# Redesigning a minibinder against a Niastella helix-turn-helix domain protein

The target is a helix-turn-helix domain protein from Niastella.

Target sequence: MDSQKYTQLLEQFGKRFKQVRKEKGKTQLDIEVATGINNGDISRIENGKTNIEFITIAKLAEVLDVEMVELFHFETSISKKEKGSVQVNRTAKKKE

Starting binder: MFEELKKYLKKKLKEKYGKLGEEYFDDAFNFVMEMAGPGEEISDETFEEILIPIFEFFVKLSNQ

Modelled complex:
């Protein structure tokens, strides 16, 4: 039963989204006005209390002027940080 | 069905992470599948872009 991993993932996403929102100087109300997403639903997202869909993630990234992948840059390293998921994509180009 | 994409991505992550790529791949893949929602389609590139950090998160969480 791996539901705890999913809960922790949603909590990390919410924490990362809140961090980026604050860095951009946006309030939860600013997000509501720009996206149409209820302020209460925005709060639930930040606290990891709800599942999220790609269309929702895209709206949040757009209003914060970041790439969607930025909202998944979690700080969960134990000893050494893993930074370079971009490098994997470049090696995949050789496949075809 | 996403069988071709799943096979491709499982091979890539197994190549980089060995047995860990096999062990945690299904959890990460299933989670990204749920983000698509019923009737939504996303590009293979976007799916992969989101899958990798989620997979890496699950691997690092298991080492705690």
């Amino acid at each position: 039963m791996d539901s705890q991993k999913y809960t922790q993932l949603l909590e990390q996403f919410g924490k990362r989204f809140k961090q980026v929102r604050k860095e951009k100087g946006k309030t939860q109300l600013d997000i509501e006005v720009a996206t149409g997403i209820n302020n209460g639903d925005i709060s639930r997202i930040e606290n990891g209390k709800t599942n999220i869909e790609f269309i929702t993630i895209a709206k949040l990234a757009e209003v914060l002027d970041v790439e969607m992948v930025e909202l998944f840059h979690f700080e969960t390293s134990i000893s050494k940080k893993e930074k370079g998921s971009v490098q994997v994509n470049r090696t995949a180009k050789k496949k075809e | 069905m996403f069988e071709e994409l799943k096979k491709y991505l499982k091979k890539k992550l197994k190549e980089k992470y060995g047995k860990l790529g096999e062990e945690y791949f299904d959890d990460a893949f299933n989670f990204v599948m749920e983000m698509a929602g019923p009737g939504e389609e996303i590009s293979d590139e976007t799916f992969e872009e989101i899958l990798i950090p989620i997979f890496e998160f699950f691997v690092k969480l298991s080492n705690q």

All structures and outcomes described here are computed predictions, and none was measured in an experiment.

Trial 1. Y8E+F31M+F57Y+Q64F is expected to be a weaker binder than the starting design, which remains the incumbent. In the binder's second helix, Phe31 lies against target Tyr6, Leu9 and Leu10, whereas Met31 reaches Lys5 and Tyr6 and misses the leucines. In the third helix, Tyr57 gives up contact with target Gln8 and Thr76. Binder position 64 lets go of target Ile78, and position 8 has no steady partner either way. Binder Asp27 and Phe58 also lose contacts, so a looser fit on the target's first helix may be responsible.

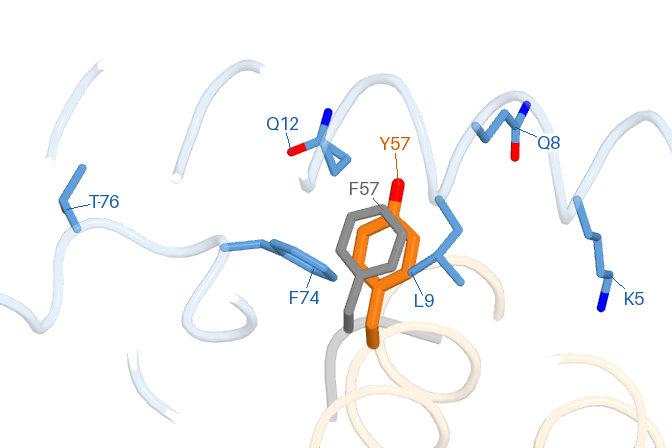
F57Y beside target Gln8, Leu9, Gln12, Phe74 and Thr76, with the old side chain gray, the new one orange and target residues blue. Throughout, dashed lines are the polar contacts of just the one model drawn; the text follows the consensus of the predictions, so the two can differ.

Trial 2. With F31A+E34M+E56H+F57L, computed binding goes up, and this variant becomes the incumbent. Ala31 retains only target Tyr6, while Met34, replacing an unengaged glutamate in the second helix, meets target Met1 and Tyr6. Leu57 keeps target Leu9, Gln12 and Phe74, and position 56 still makes no lasting contact. The binder shifts, bringing its Asn30 to target Met1 and its Met35 to target Leu9. Binder Asp27 loses a hydrogen bond to target Tyr6, but it and Glu40 no longer sit near the like charges of target Asp2 and Glu53. New nonpolar contact and reduced repulsion could both contribute.

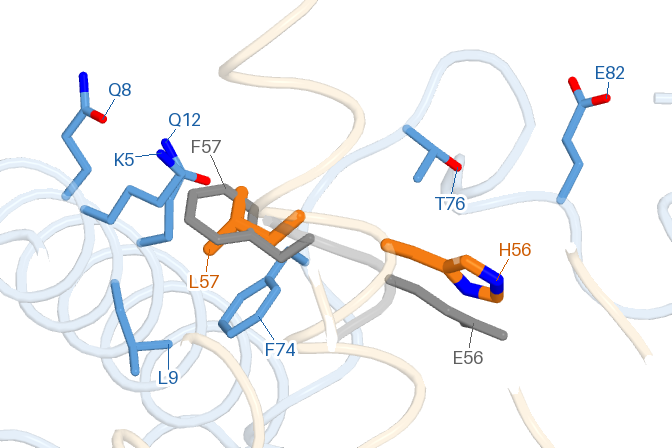
F57L and E56H, with target residues including Leu9, Gln12 and Phe74.

Trial 3. The reversion A31F is disfavored by the calculation, so Ala31 stays. Phenylalanine regains target Leu9 and Leu10, and the backbone hydrogen bond between binder Asp27 and target Tyr6 returns. However, binder Asn30 leaves target Met1, and binder Met35 leaves target Leu9. The large ring may keep its neighbors from settling against the target: a residue can touch more and still serve the design less well.

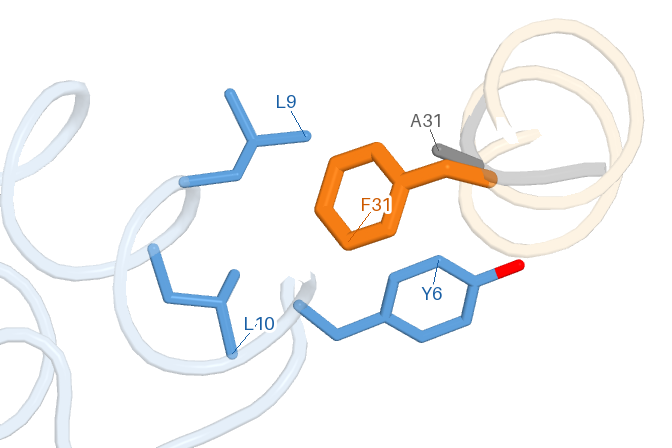
A31F near target Tyr6, Leu9 and Leu10, with the old binder overlaid on the new pose.

Trial 4. E40Q+I54A+L57Y+F58W sends computed binding sharply down and is discarded. In the incumbent, loop residue Glu40 touches target Phe54, while Ile54, Leu57 and Phe58 of the third helix surround target Leu9. The variant has no reliably predicted placement, so its contacts are unknown. Shrinking one side chain in this cluster while enlarging its neighbors plausibly spoils the fit.

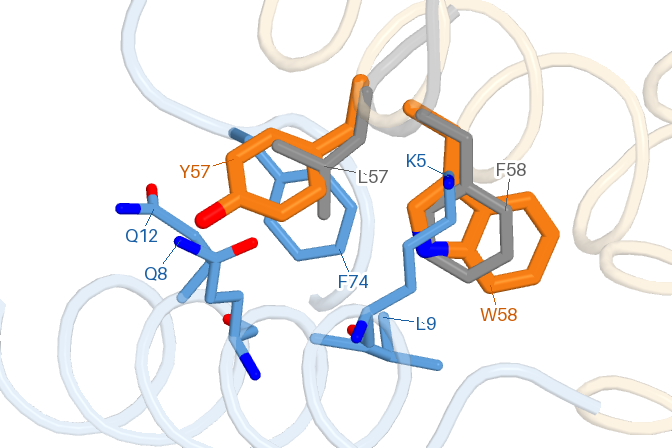
L57Y and F58W superimposed on the earlier pose, near target Lys5, Leu9, Gln12 and Phe74.

Trial 5. I54Y is expected to be a far weaker binder, and the incumbent stands. Binder Ile54 nestles against target Leu9 and Phe72, but with tyrosine the calculation finds no convincing complex. Here a single substitution is responsible. The likely reason is that this nonpolar spot cannot accommodate a long ring tipped with a hydroxyl.

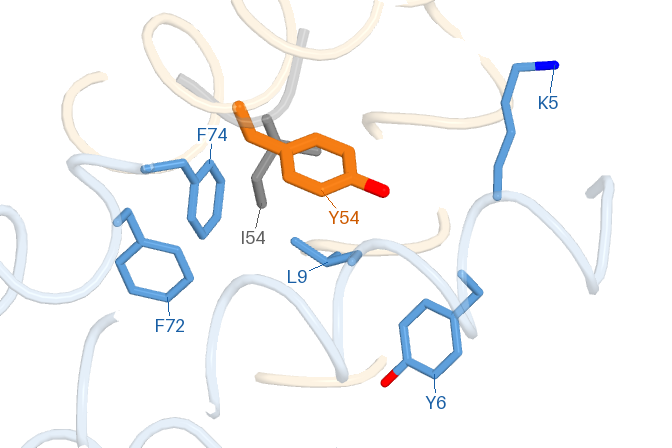
I54Y superimposed on the earlier pose, near target Tyr6, Leu9, Phe72 and Phe74.

Trial 6. D27N+M35L+A36Y+K60E is strongly disfavored by the calculation and is dropped. The incumbent's Asp27 forms a salt bridge with target Lys5, its Met35 and Ala36 rest on target Phe54, and its Lys60 grazes target Glu75 and Thr76. No trustworthy arrangement emerges for the variant. Possible causes include removing the salt bridge, crowding the loop at position 36 and placing an acid near target Glu75.

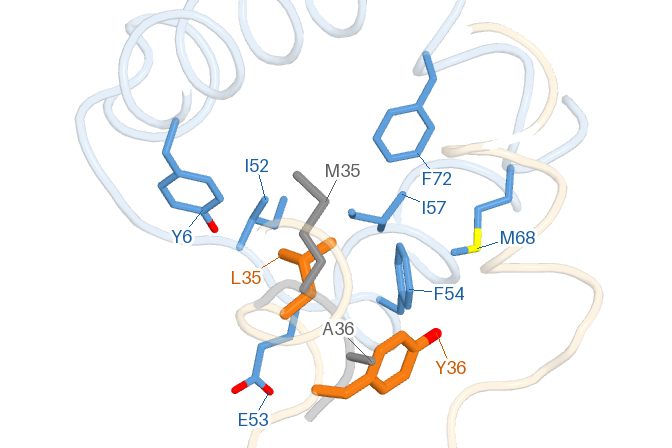
M35L and A36Y superimposed on the earlier pose, near target Ile52, Glu53, Phe54 and Phe72.

Trial 7. For M35D+P53A+L57F+S62R, computed binding falls steeply, leaving the incumbent in place. Binder Met35 sits among target Leu9, Phe54 and Phe72. Binder Pro53 also touches that Phe72, Leu57 adjoins target Phe74, and Ser62 brushes target Lys5. The variant cannot be placed with confidence. Burying a charged aspartate among nonpolar side chains is the obvious suspect, although it is not tested alone.

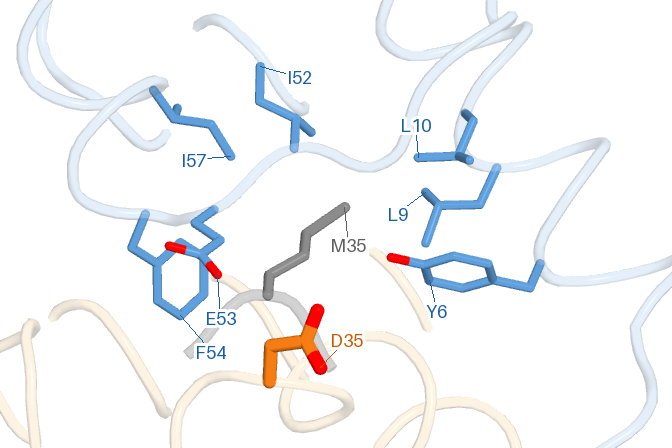
M35D superimposed on the earlier pose, near target Tyr6, Leu9, Ile52 and Phe54.

Trial 8. K60R leaves computed binding about level and is not adopted. Lysine, in the third helix, only skims target Glu75 and Thr76, and arginine does likewise at Phe74 and Glu75. Exchanging positive side chains at such a marginal contact appears to matter little.

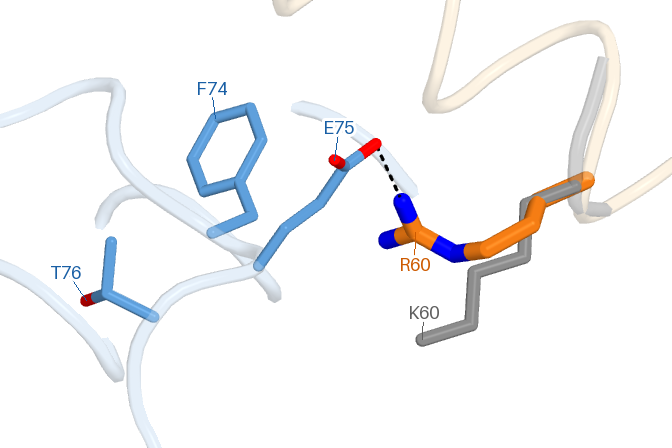
K60R beside target Phe74, Glu75 and Thr76.

Trial 9. M35L is expected to bind about as well as the incumbent, which keeps methionine. Leucine preserves contact with target Phe54 and Phe72 and the main-chain hydrogen bond to Phe54, while trading target Leu9 for Tyr6 and Ile52. Either nonpolar side chain seems to suit the site, so M35L by itself does not explain trial 6.

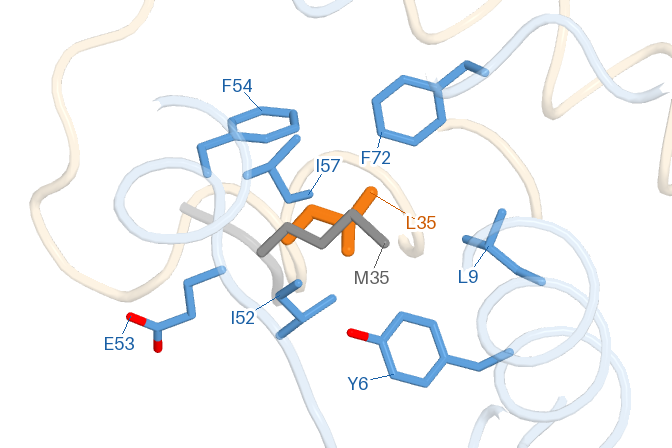
M35L among target Tyr6, Leu9, Ile52, Phe54 and Phe72.

Trial 10. P53N is neither favored nor disfavored to any clear degree by the calculation, and proline stays. Both residues lean on target Phe72 from the third helix, which suggests that this contact does not require the proline ring.

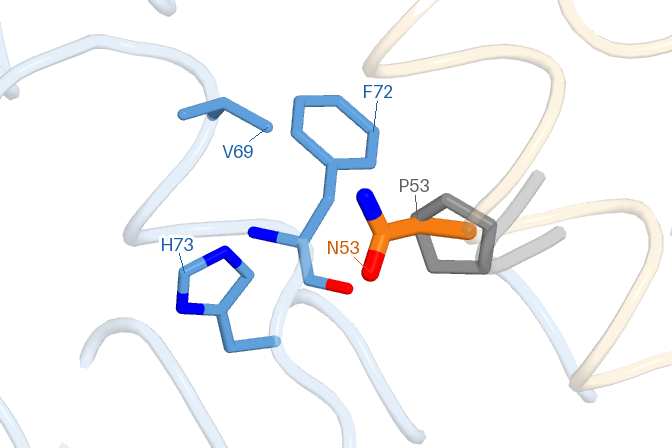
P53N beside target Val69, Phe72 and His73.

Trial 11. With M35I+I54M+L57F+K60Y, computed binding goes down, and the incumbent is retained. Ile35 keeps the main-chain hydrogen bond but loses target Leu9. Met54 has the same partners as isoleucine, Phe57 adds target Gln8, and Tyr60 rests on target Thr76. Elsewhere, binder Val32 and Ala36 come away from target Phe54, and binder Asn30 from target Met1. These losses may outweigh the gains, but they cannot be assigned to one substitution.

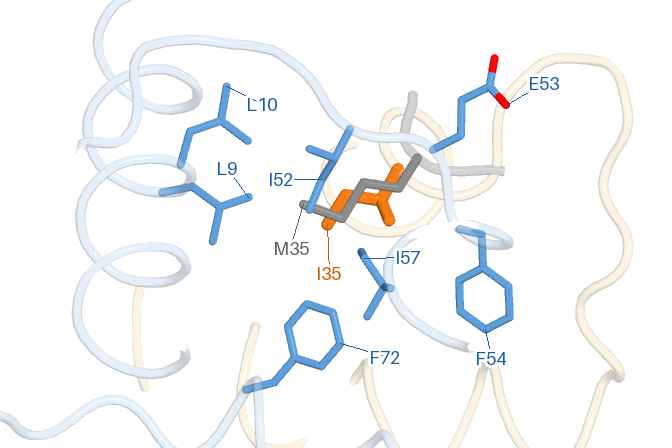
M35I among target Leu9, Ile52, Phe54 and Phe72.

Trial 12. T46L makes little difference to predicted binding and is not carried forward. Leucine reaches from the third helix to target Met68, where threonine had no stable contact. Binder Glu40, however, again approaches target Glu53. The repulsion may cancel the gain, or the new contact may simply be worth little.

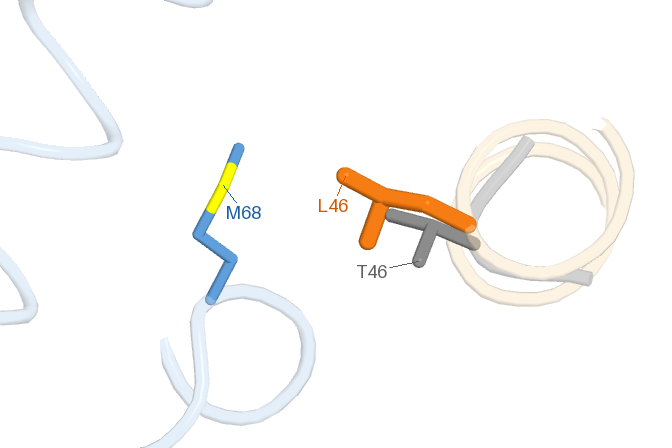
T46L beside target Met68.

Trial 13. V32M is favored by the calculation and gives a new incumbent. Both valine and methionine touch target Phe54 from the second helix. With methionine, binder Phe47 also meets that ring and binder Met35 gains target Tyr6, although binder Phe58 loses target Leu9. The longer, flexible side chain probably lets the binder enclose target Phe54 more fully.

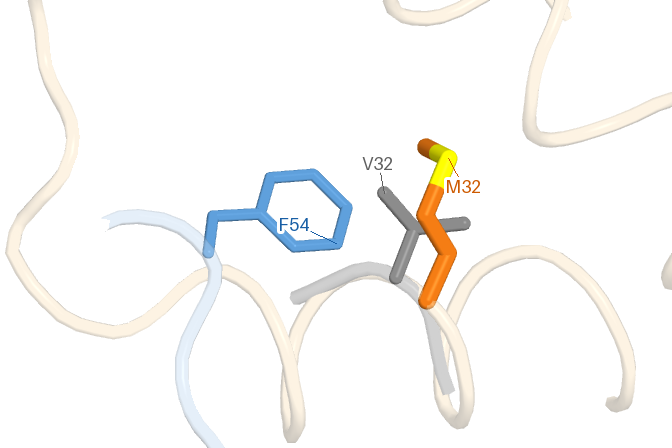
V32M beside target Phe54.

Trial 14. I42W+E49L+F58D+K60Y is predicted to be a much weaker binder and is set aside. In the incumbent, loop residue Ile42 lightly touches target Phe54 and Met68, Glu49 lies against target Val69, and Phe58 against target Lys5. Binder Lys60 now hydrogen-bonds to target Thr76 and Ser77. The variant yields no dependable bound structure. A bulky tryptophan in the loop, a charge replacing an aromatic ring and the loss of lysine's hydrogen bonds are all possible causes.

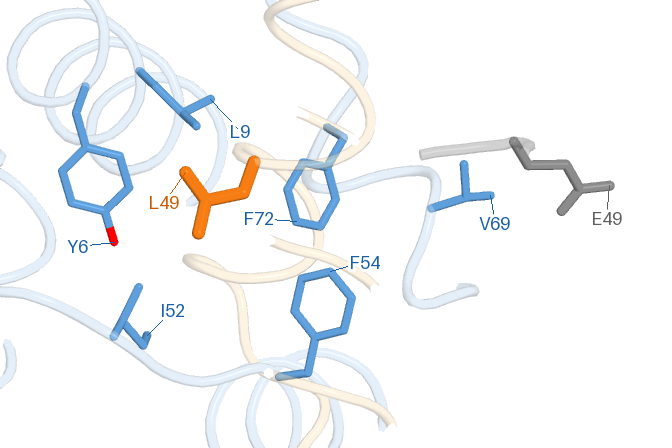
E49L superimposed on the earlier pose, with target Phe54, Val69 and Phe72.

Trial 15. After M34R, computed binding is essentially unchanged, and Met34 remains. Arginine holds on to target Tyr6 but not Met1. Its long aliphatic stem may stand in for methionine against the tyrosine ring.

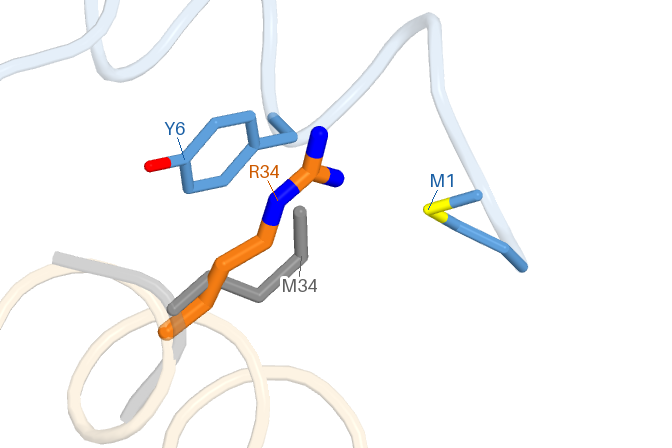
M34R beside target Met1 and Tyr6.

Trial 16. G37S is expected to be a stronger binder and becomes the incumbent. Glycine, in the loop after the second helix, scarcely reaches target Glu53, whereas serine sits against it. Binder Ile42 gains target Met68, while binder Met35 loses target Tyr6 and binder Ala36 loses target Phe54. Serine may steady the loop in a useful shape, though this exchange of contacts does not clearly explain the gain.

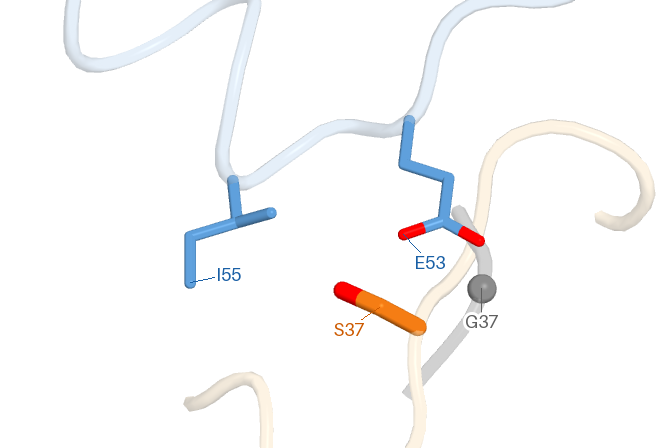
G37S beside target Glu53 and Ile55.

The best design overall carries F31A+V32M+E34M+G37S+E56H+F57L. Its interface is confidently modelled, and it is predicted to bind far better than the starting design.

Final binder: MFEELKKYLKKKLKEKYGKLGEEYFDDAFNAMMMMASPGEEISDETFEEILIPIFHLFVKLSNQ

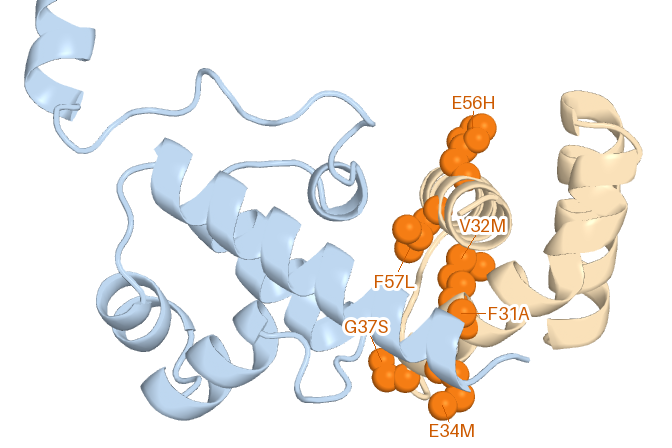
The final complex, with the target pale blue, the binder pale orange and side chains that differ from the start as orange spheres.

The predictions favor a binder that covers the target's nonpolar patch of Leu9, Phe54 and Phe72 with well-fitted, mostly aliphatic side chains. On the binder's second helix, that means methionine at 32 and methionine or leucine at 35, whose backbone hydrogen-bonds to target Phe54. Alanine is preferred to phenylalanine at 31, and either methionine or arginine at 34 can cover target Tyr6. In the following loop, serine is preferred to glycine at 37.

On the third helix, the favored design uses Phe47, Ile50 and Ile54 to complete the cover, with Leu57 extending it to target Phe74, although leucine's benefit is never isolated. It holds target Lys5 through a salt bridge from Asp27 and contacts from Phe58, Leu61 and Ser62. The single substitutions tried at binder positions 46, 53 and 60 change little. The predictions argue against tyrosine at 54 and, less certainly because the evidence comes from combined substitutions, against aspartate at 35 or 58 and bulky rings at 36, 42 or 57.